The starting design was a nanobody directed at a TfoX/Sxy family protein from Actinomycetota.

Target sequence: MTAQTPQEALARRIRRVLAGRQTREVSMFGGLSFMVDESLAVAARRDGSLLVRVDPAERDEVMQRPGAGPALMKSGRAMGDGWLAVAPDAVVDDDAVGFWVDVGLAARPQ

Starting nanobody, numbered sequentially along the chain: QVQLVESGGGLVQPGRSLRLSCAASGYTYKYASMAWYRQAPGKQRELVASIWSDGNANYADSVKGRFTISRDNGKNTVYLQMNSLKPEDTAVYYCNVGYTDYWGQGTQVTVSS

Here is the predicted structure of the unmutated complex.
Amino acid sequence: MTAQTPQEALARRIRRVLAGRQTREVSMFGGLSFMVDESLAVAARRDGSLLVRVDPAERDEVMQRPGAGPALMKSGRAMGDGWLAVAPDAVVDDDAVGFWVDVGLAARPQ
Amino acid sequence: QVQLVESGGGLVQPGRSLRLSCAASGYTYKYASMAWYRQAPGKQRELVASIWSDGNANYADSVKGRFTISRDNGKNTVYLQMNSLKPEDTAVYYCNVGYTDYWGQGTQVTVSS
Repeated sequence: MTAQTPQEALARRIRRVLAGRQTREVSMFGGLSFMVDESLAVAARRDGSLLVRVDPAERDEVMQRPGAGPALMKSGRAMGDGWLAVAPDAVVDDDAVGFWVDVGLAARPQ
Repeated sequence: QVQLVESGGGLVQPGRSLRLSCAASGYTYKYASMAWYRQAPGKQRELVASIWSDGNANYADSVKGRFTISRDNGKNTVYLQMNSLKPEDTAVYYCNVGYTDYWGQGTQVTVSS
């Protein structure tokens, strides 16, 4: 068996956390996006970081958690205040992934 | 410092109802998932119901159709409506912010036959 990529490992954790929800996985935004009820909640990036949708009004508060930071596009430009990224070492277990998935679920446009 | 305070427990007869509340304070992302667990004497803590930040709910088979979890968006409060209570529902009920170590102190529910 070949070793999983960081993205594949994170995707498996996201699937476990979302096991009870109807989801769709789509390659977009440079990674693997998890659509819940047809809205993007989170994405697993190739480097193993988690891209998370966030309410701009709540962004500063949730960024206080370890590993959270600005979300950057491949170009290096910031994605804006509706997004954050969580470092790979901060999303290595299901508890951490679960928290961030809920942040993304709550922030989706309704 | 997140604080979770459960309330609404008590002693009731079988077939009666109780409504549990859990108020979260301190840091709580207002859309975080919430859950109710219970622990009877000599047993392991078990999940009773959970509700995700978008309102989607899950239930243990033993309580489906009798218990309803709900949340008040923006108040960081989760509720558990417990109908048709049975003696086997006797336990300490704990609320939890999903996938975290943030727990309340628990509220006792006793259903005496």

The binder's Ser33 (CDR1) and Ser53 (CDR2) hydrogen-bonded to Asp102 on a target helix, while its Tyr31, Trp52 and Tyr99 (CDR3) packed on the surrounding surface. Salt bridges joined binder Lys30 to target Glu58, and binder Asp54 to target Arg21 and Arg108. All structures and binding effects here are computed predictions, not measurements.

## Design 1: Tyr99→Glu

Binder Tyr99 rested on the target's Val17, Asp95 and Gly98. Replacing it with glutamate was computed to be unfavorable. No reliable pose emerged, but losing the ring and placing an acid near Asp95 were plausible costs.

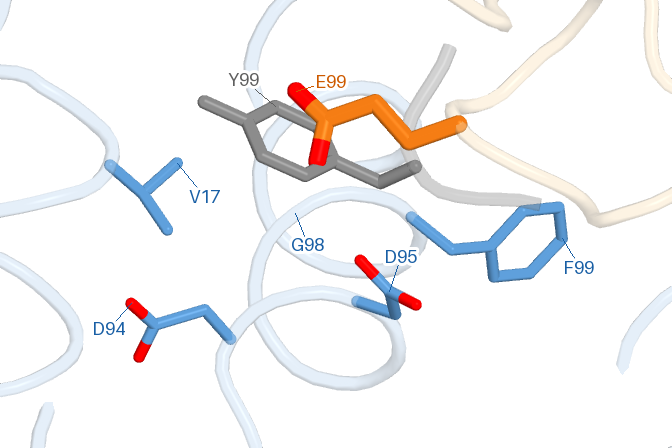
Tyr99→Glu overlaid on the starting pose near target Val17, Asp95 and Gly98, with the old side chain gray, the new orange and target residues blue. Here and below, any dashes link polar atoms that lie close in one sampled model; a bond that most other predictions lack is treated as absent in the text.

## Design 2: Tyr27→Phe + Asn56→Leu

Binder Tyr27 lay against target Glu61, and binder Asn56 against target Arg21. Making both more hydrophobic left predicted binding about the same, and the starting design remained the current lead. The pose was too uncertain to interpret.

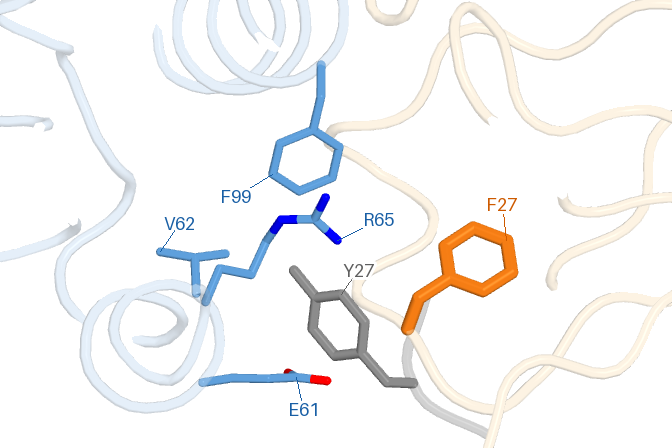
Tyr27→Phe overlaid on the starting pose near target Glu61, Val62 and Phe99.

## Design 3: Ser53→Ala + Asp54→Glu

Ser53 hydrogen-bonded to the target's Asp102 and Ala106 backbone, while Asp54 paired with the target arginines. The two mutations together were expected to hurt. Removing the serine hydroxyl or lengthening the acid could have been responsible, and no dependable pose distinguished them.

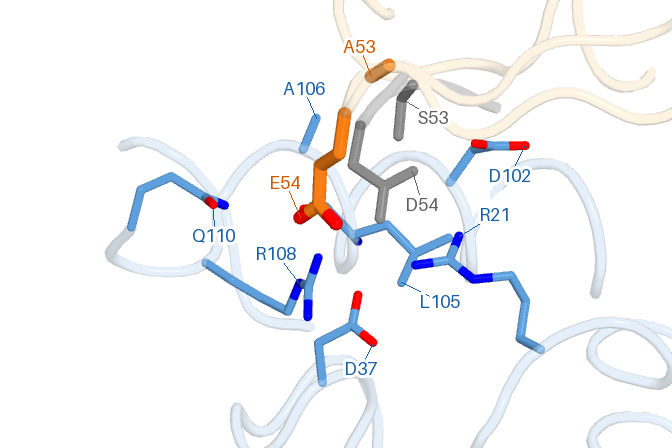
Ser53→Ala + Asp54→Glu overlaid on the starting pose near target Arg21, Asp102 and Arg108.

## Design 4: Ser53→Gln

Here only Ser53, tucked against target Asp102 and Ala106, changed. Glutamine was predicted to diminish binding. Its placement was uncertain, but it was probably too long to reproduce serine's close hydrogen bonds.

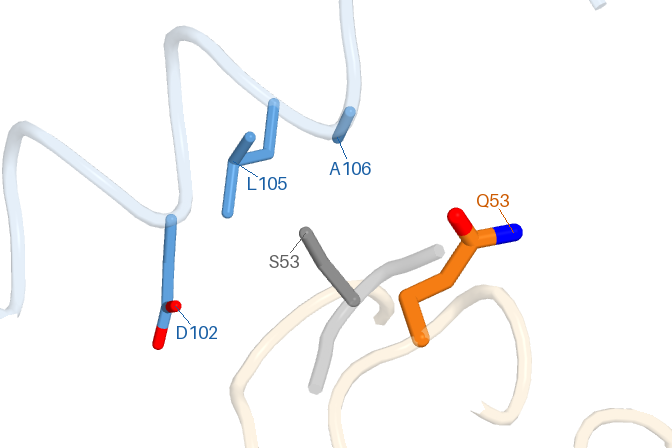
Ser53→Gln beside target Asp102, Leu105 and Ala106.

## Design 5: Lys30→Leu + Tyr99→Lys

Lys30 supplied the salt bridge to target Glu58, and Tyr99 covered target Val17. This combination was computed to be unfavorable and could not be placed reliably. Losing either the charge pair or the aromatic packing might explain it.

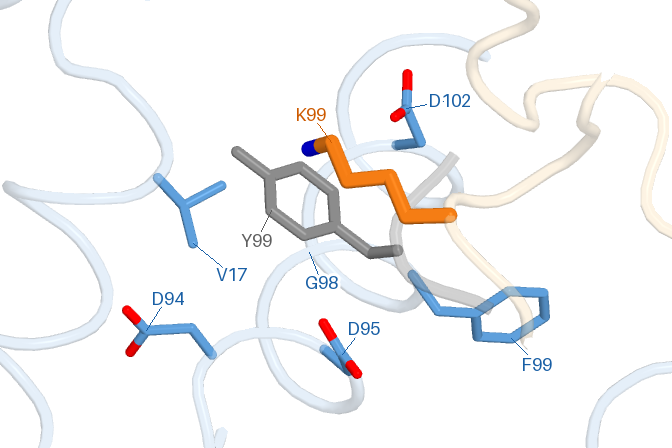
Tyr99→Lys overlaid on the starting pose near target Val17, Asp94 and Asp95.

## Design 6: Ser33→Pro

Ser33 donated a hydrogen bond to target Asp102. Proline in its place was expected to hurt. The pose was unresolved, though proline has neither a hydroxyl nor a backbone NH to offer a carboxylate.

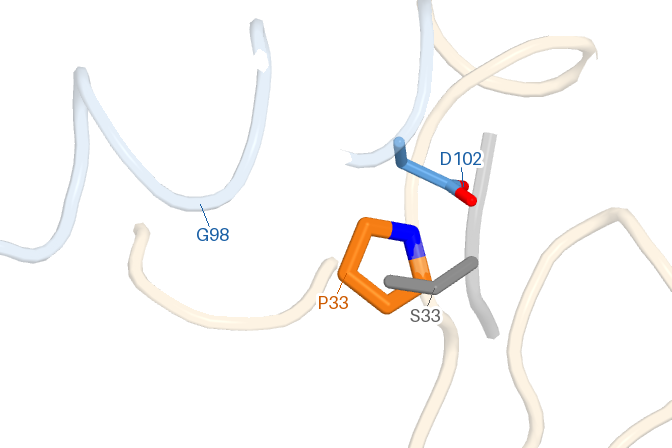
Ser33→Pro near target Gly98 and Asp102.

## Design 7: Ser33→Tyr

The same partner of target Asp102 became tyrosine, which was predicted to diminish binding. No trustworthy pose was found, but the ring likely held its hydroxyl too far out to substitute for serine's.

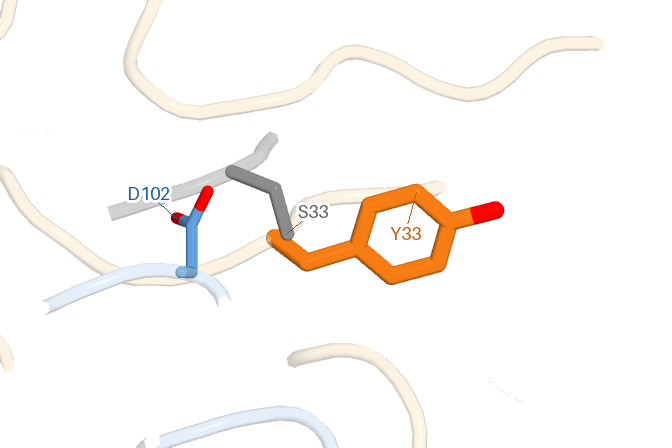
Ser33→Tyr near target Asp102.

## Design 8: Asn56→Gly + Thr100→Asn

Asn56 leaned on target Arg21, whereas Thr100 in CDR3 had no consistent partner. The pair was predicted to boost binding greatly and became the current lead.

Gly56 only grazed Arg21, and Asn100 made no lasting contact. Elsewhere, binder Trp52 gained a hydrogen bond to the target's Val17 backbone and packing on Ala19. Binder Tyr31 reached target Phe99, while Tyr27 left Glu61. Glycine may have let CDR2 settle closer, although neither mutation was tested alone.

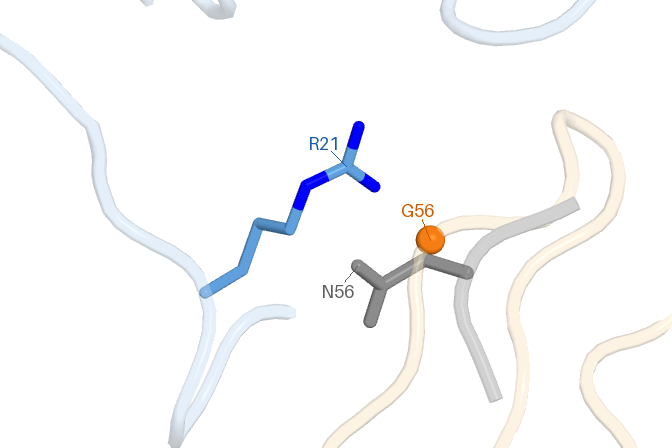
Asn56→Gly beside target Arg21.

## Design 9: Tyr31→Val

In the current lead, Tyr31 hydrogen-bonded to target Glu58 and packed on Val62, Phe99, Asp102, Val103 and Ala106. Shrinking it to valine was computed to be unfavorable.

Valine reached only Asp102 and Ala106. Binder Tyr29 took over the vacated hydrophobic patch, but Trp52 lost its hold on target Val17, Leu18 and Ala19. The ring at 31 apparently helped seat both loops.

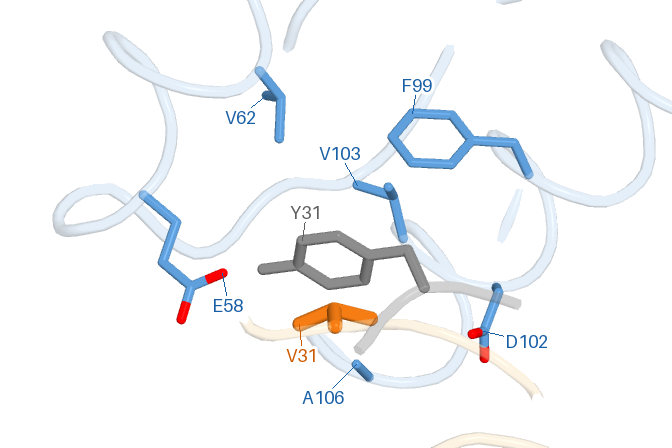
Tyr31→Val among target Glu58, Val62, Phe99, Val103 and Ala106.

## Design 10: Trp52→Gln + Ser53→Arg

Trp52 bonded to the target's Val17 backbone and covered Leu18, Ala19, Arg21 and Leu105, while Ser53 held Asp102. Changing both was expected to hurt severely. No credible pose remained, possibly because a broad packing surface vanished just as a bulky residue entered a tight site.

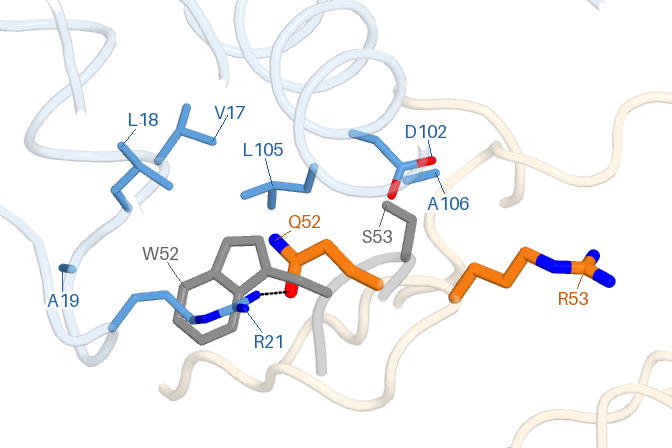
Trp52→Gln + Ser53→Arg near target Val17, Arg21, Asp102 and Leu105.

## Design 11: Tyr99→Glu

Tyr99 now hydrogen-bonded to the target's Val17 backbone and packed on Val17, Asp94, Asp95 and Gly98. In this background, glutamate was predicted to diminish binding sharply. It kept just a glancing contact with Asp95, consistent with lost packing and repulsion from the target's aspartates.

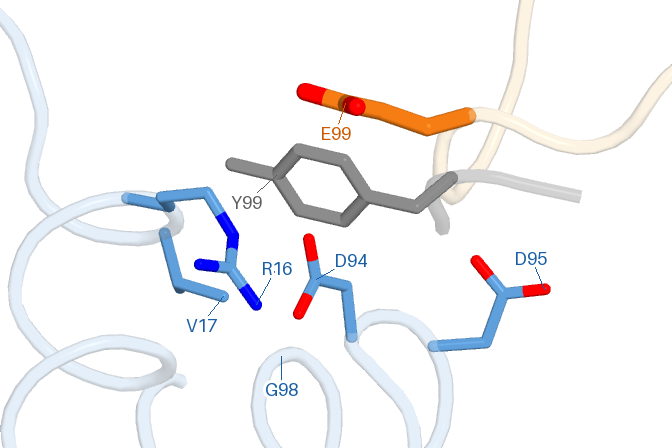
Tyr99→Glu near target Val17, Asp94, Asp95 and Gly98.

## Design 12: Ser33→Thr

In the current lead, Ser33 bonded to target Asp102 through its backbone alone. Threonine was expected to help, and this design became the current lead.

Thr33 kept that bond and added one from its side chain. Its methyl branch probably oriented the hydroxyl toward the carboxylate, without tyrosine's bulk or proline's loss of a donor.

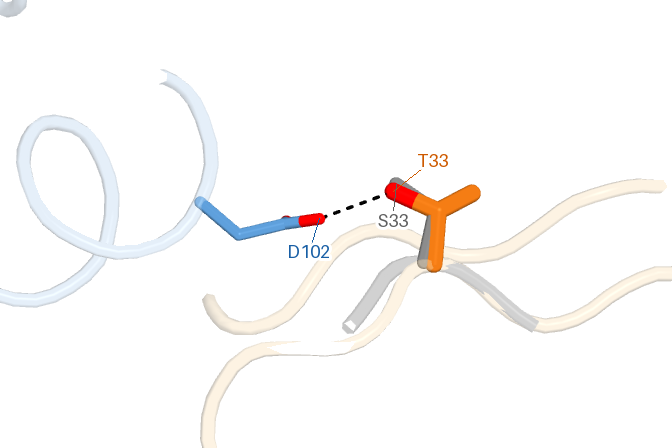
Ser33→Thr beside target Asp102.

## Design 13: Asp54→Gln + Tyr99→Lys

Asp54 bridged target Arg21 and Arg108 and touched Leu105, while Tyr99 lay on target Val17, Asp94 and Gly98. The double mutation was computed to be strongly unfavorable, with no reliable pose. Any attraction between lysine and the target's aspartates seemingly failed to offset the lost salt bridges and ring.

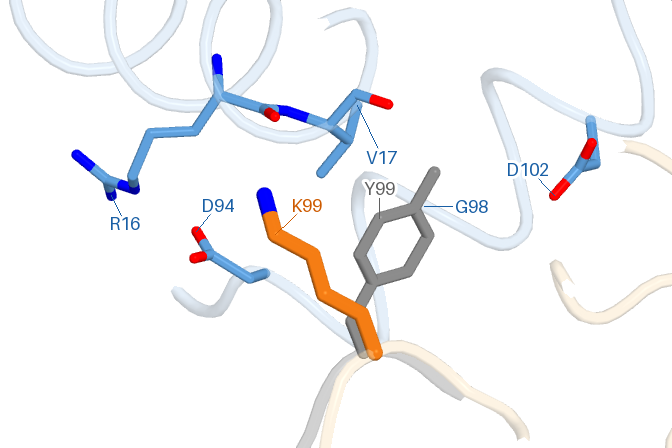
Tyr99→Lys overlaid on the current lead's pose near target Val17, Asp94 and Gly98.

## Design 14: Gly56→Ala

Gly56 only brushed target Arg21. Adding a methyl group was expected to hurt. Alanine did pack on Arg21, so the contacts did not explain the loss. The CDR2 turn may have preferred backbone angles most accessible to glycine.

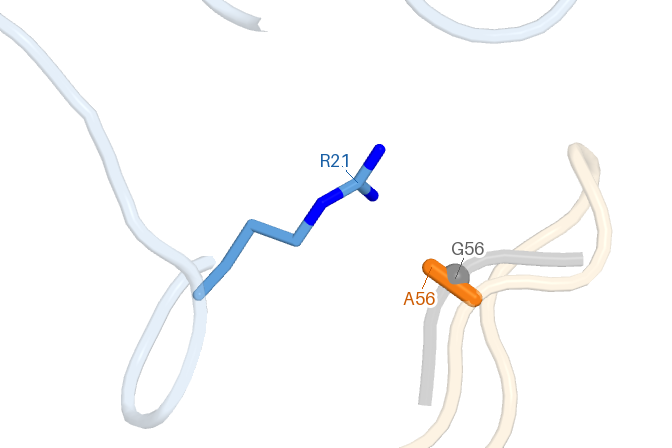
Gly56→Ala beside target Arg21.

## Design 15: Tyr31→Trp + Trp52→Leu

Tyr31 filled the target patch around Val62, Phe99 and Val103, and Trp52 spanned the region from Val17 to Leu105. Enlarging the first and shrinking the second was predicted to diminish binding substantially. The pose was uncertain and neither mutation could be singled out, though leucine cannot make the indole's hydrogen bond.

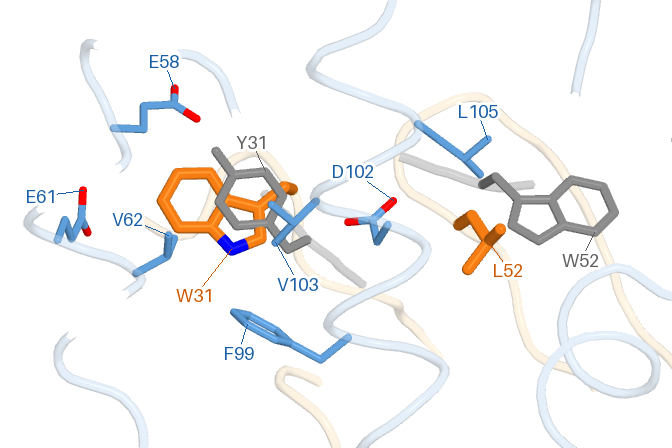
Tyr31→Trp + Trp52→Leu near target Val62, Phe99, Val103 and Leu105.

## Design 16: Thr33→Arg + Asp54→Glu

Thr33 held target Asp102 by backbone and side chain, and Asp54 engaged target Arg21, Arg108 and Leu105. The longer replacements were computed to be highly unfavorable.

Arg33 retained only the backbone bond, forming no salt bridge. Glu54 kept its salt bridges but left Leu105 and sat near the like-charged target Asp37. Binder Tyr31 lost target Phe99, Asp102 and Val103, while Tyr27 and Tyr29 picked up contacts. The added length may have pushed CDR1 out of position.

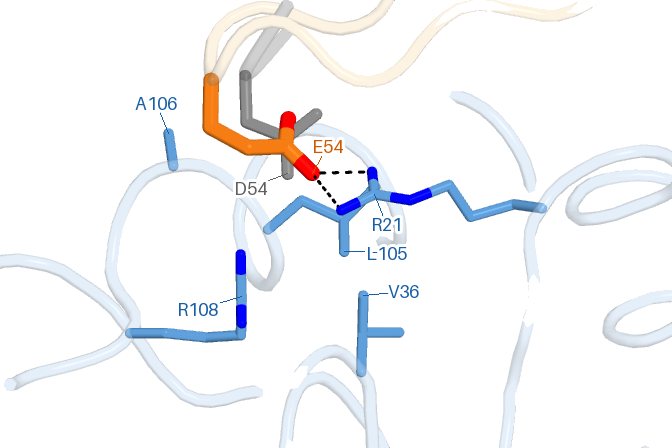
Asp54→Glu near target Arg21, Leu105 and Arg108.

## Design 17: Thr28→Asp + Gly98→Ala

Binder Thr28 in CDR1 had no steady partner, and binder Gly98 in CDR3 skimmed target Asp95. Together the mutations were predicted to boost binding, and both were kept.

The contacts offered little explanation. Asp28 sat near the like-charged target Glu61, Asp54 neared target Asp37, and Ala98 made no persistent contact. Tyr99 shifted from the target's Gly98 to Asp95. Alanine may have stiffened CDR3, but its effect was not isolated.

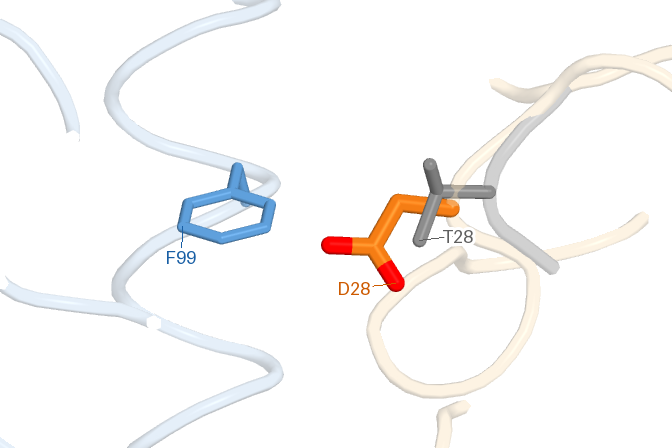
Thr28→Asp with target Phe99.

## The final design

Design 17 was the best overall, with a confidently modeled interface and much better predicted binding than the start. It carried Thr28→Asp + Ser33→Thr + Asn56→Gly + Gly98→Ala + Thr100→Asn.

Final sequence: QVQLVESGGGLVQPGRSLRLSCAASGYDYKYATMAWYRQAPGKQRELVASIWSDGGANYADSVKGRFTISRDNGKNTVYLQMNSLKPEDTAVYYCNVAYNDYWGQGTQVTVSS

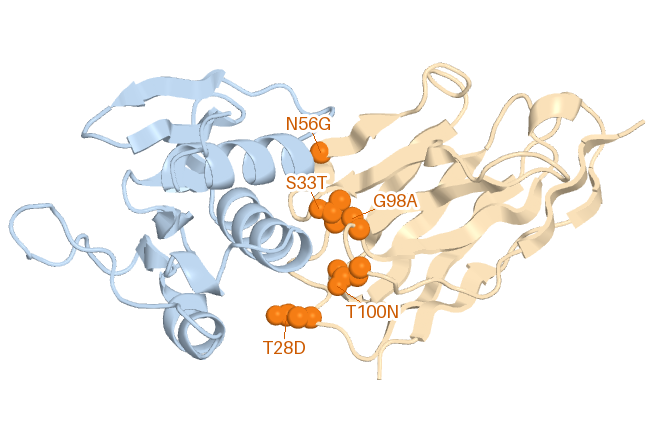
The final complex, with the target pale blue, the binder pale orange and side chains that differ from the start as orange spheres.

## What the target wanted

The predictions favored small hydroxyl residues facing target Asp102, with threonine at binder position 33 and serine at 53. Around them they favored aromatics: Tyr31 on the target's Val62, Phe99 and Val103 patch, Trp52 across Leu18, Ala19 and Leu105, and Tyr99 on Val17. The latter two also hydrogen-bonded to the Val17 backbone.

Binder Asp54 complemented target Arg21 and Arg108, and binder Lys30 complemented Glu58, although these positions, like Trp52, were only varied in pairs. Glycine was preferred to alanine at 56, despite making less contact. Asp28, Ala98 and Asn100 arrived in favorable pairs, but their individual value stayed unknown.

The predictions argued against bulky side chains at 33 and 53, proline at 33, a smaller residue at 31, and charge in place of the ring at 99, most clearly an acid beside target Asp94 and Asp95.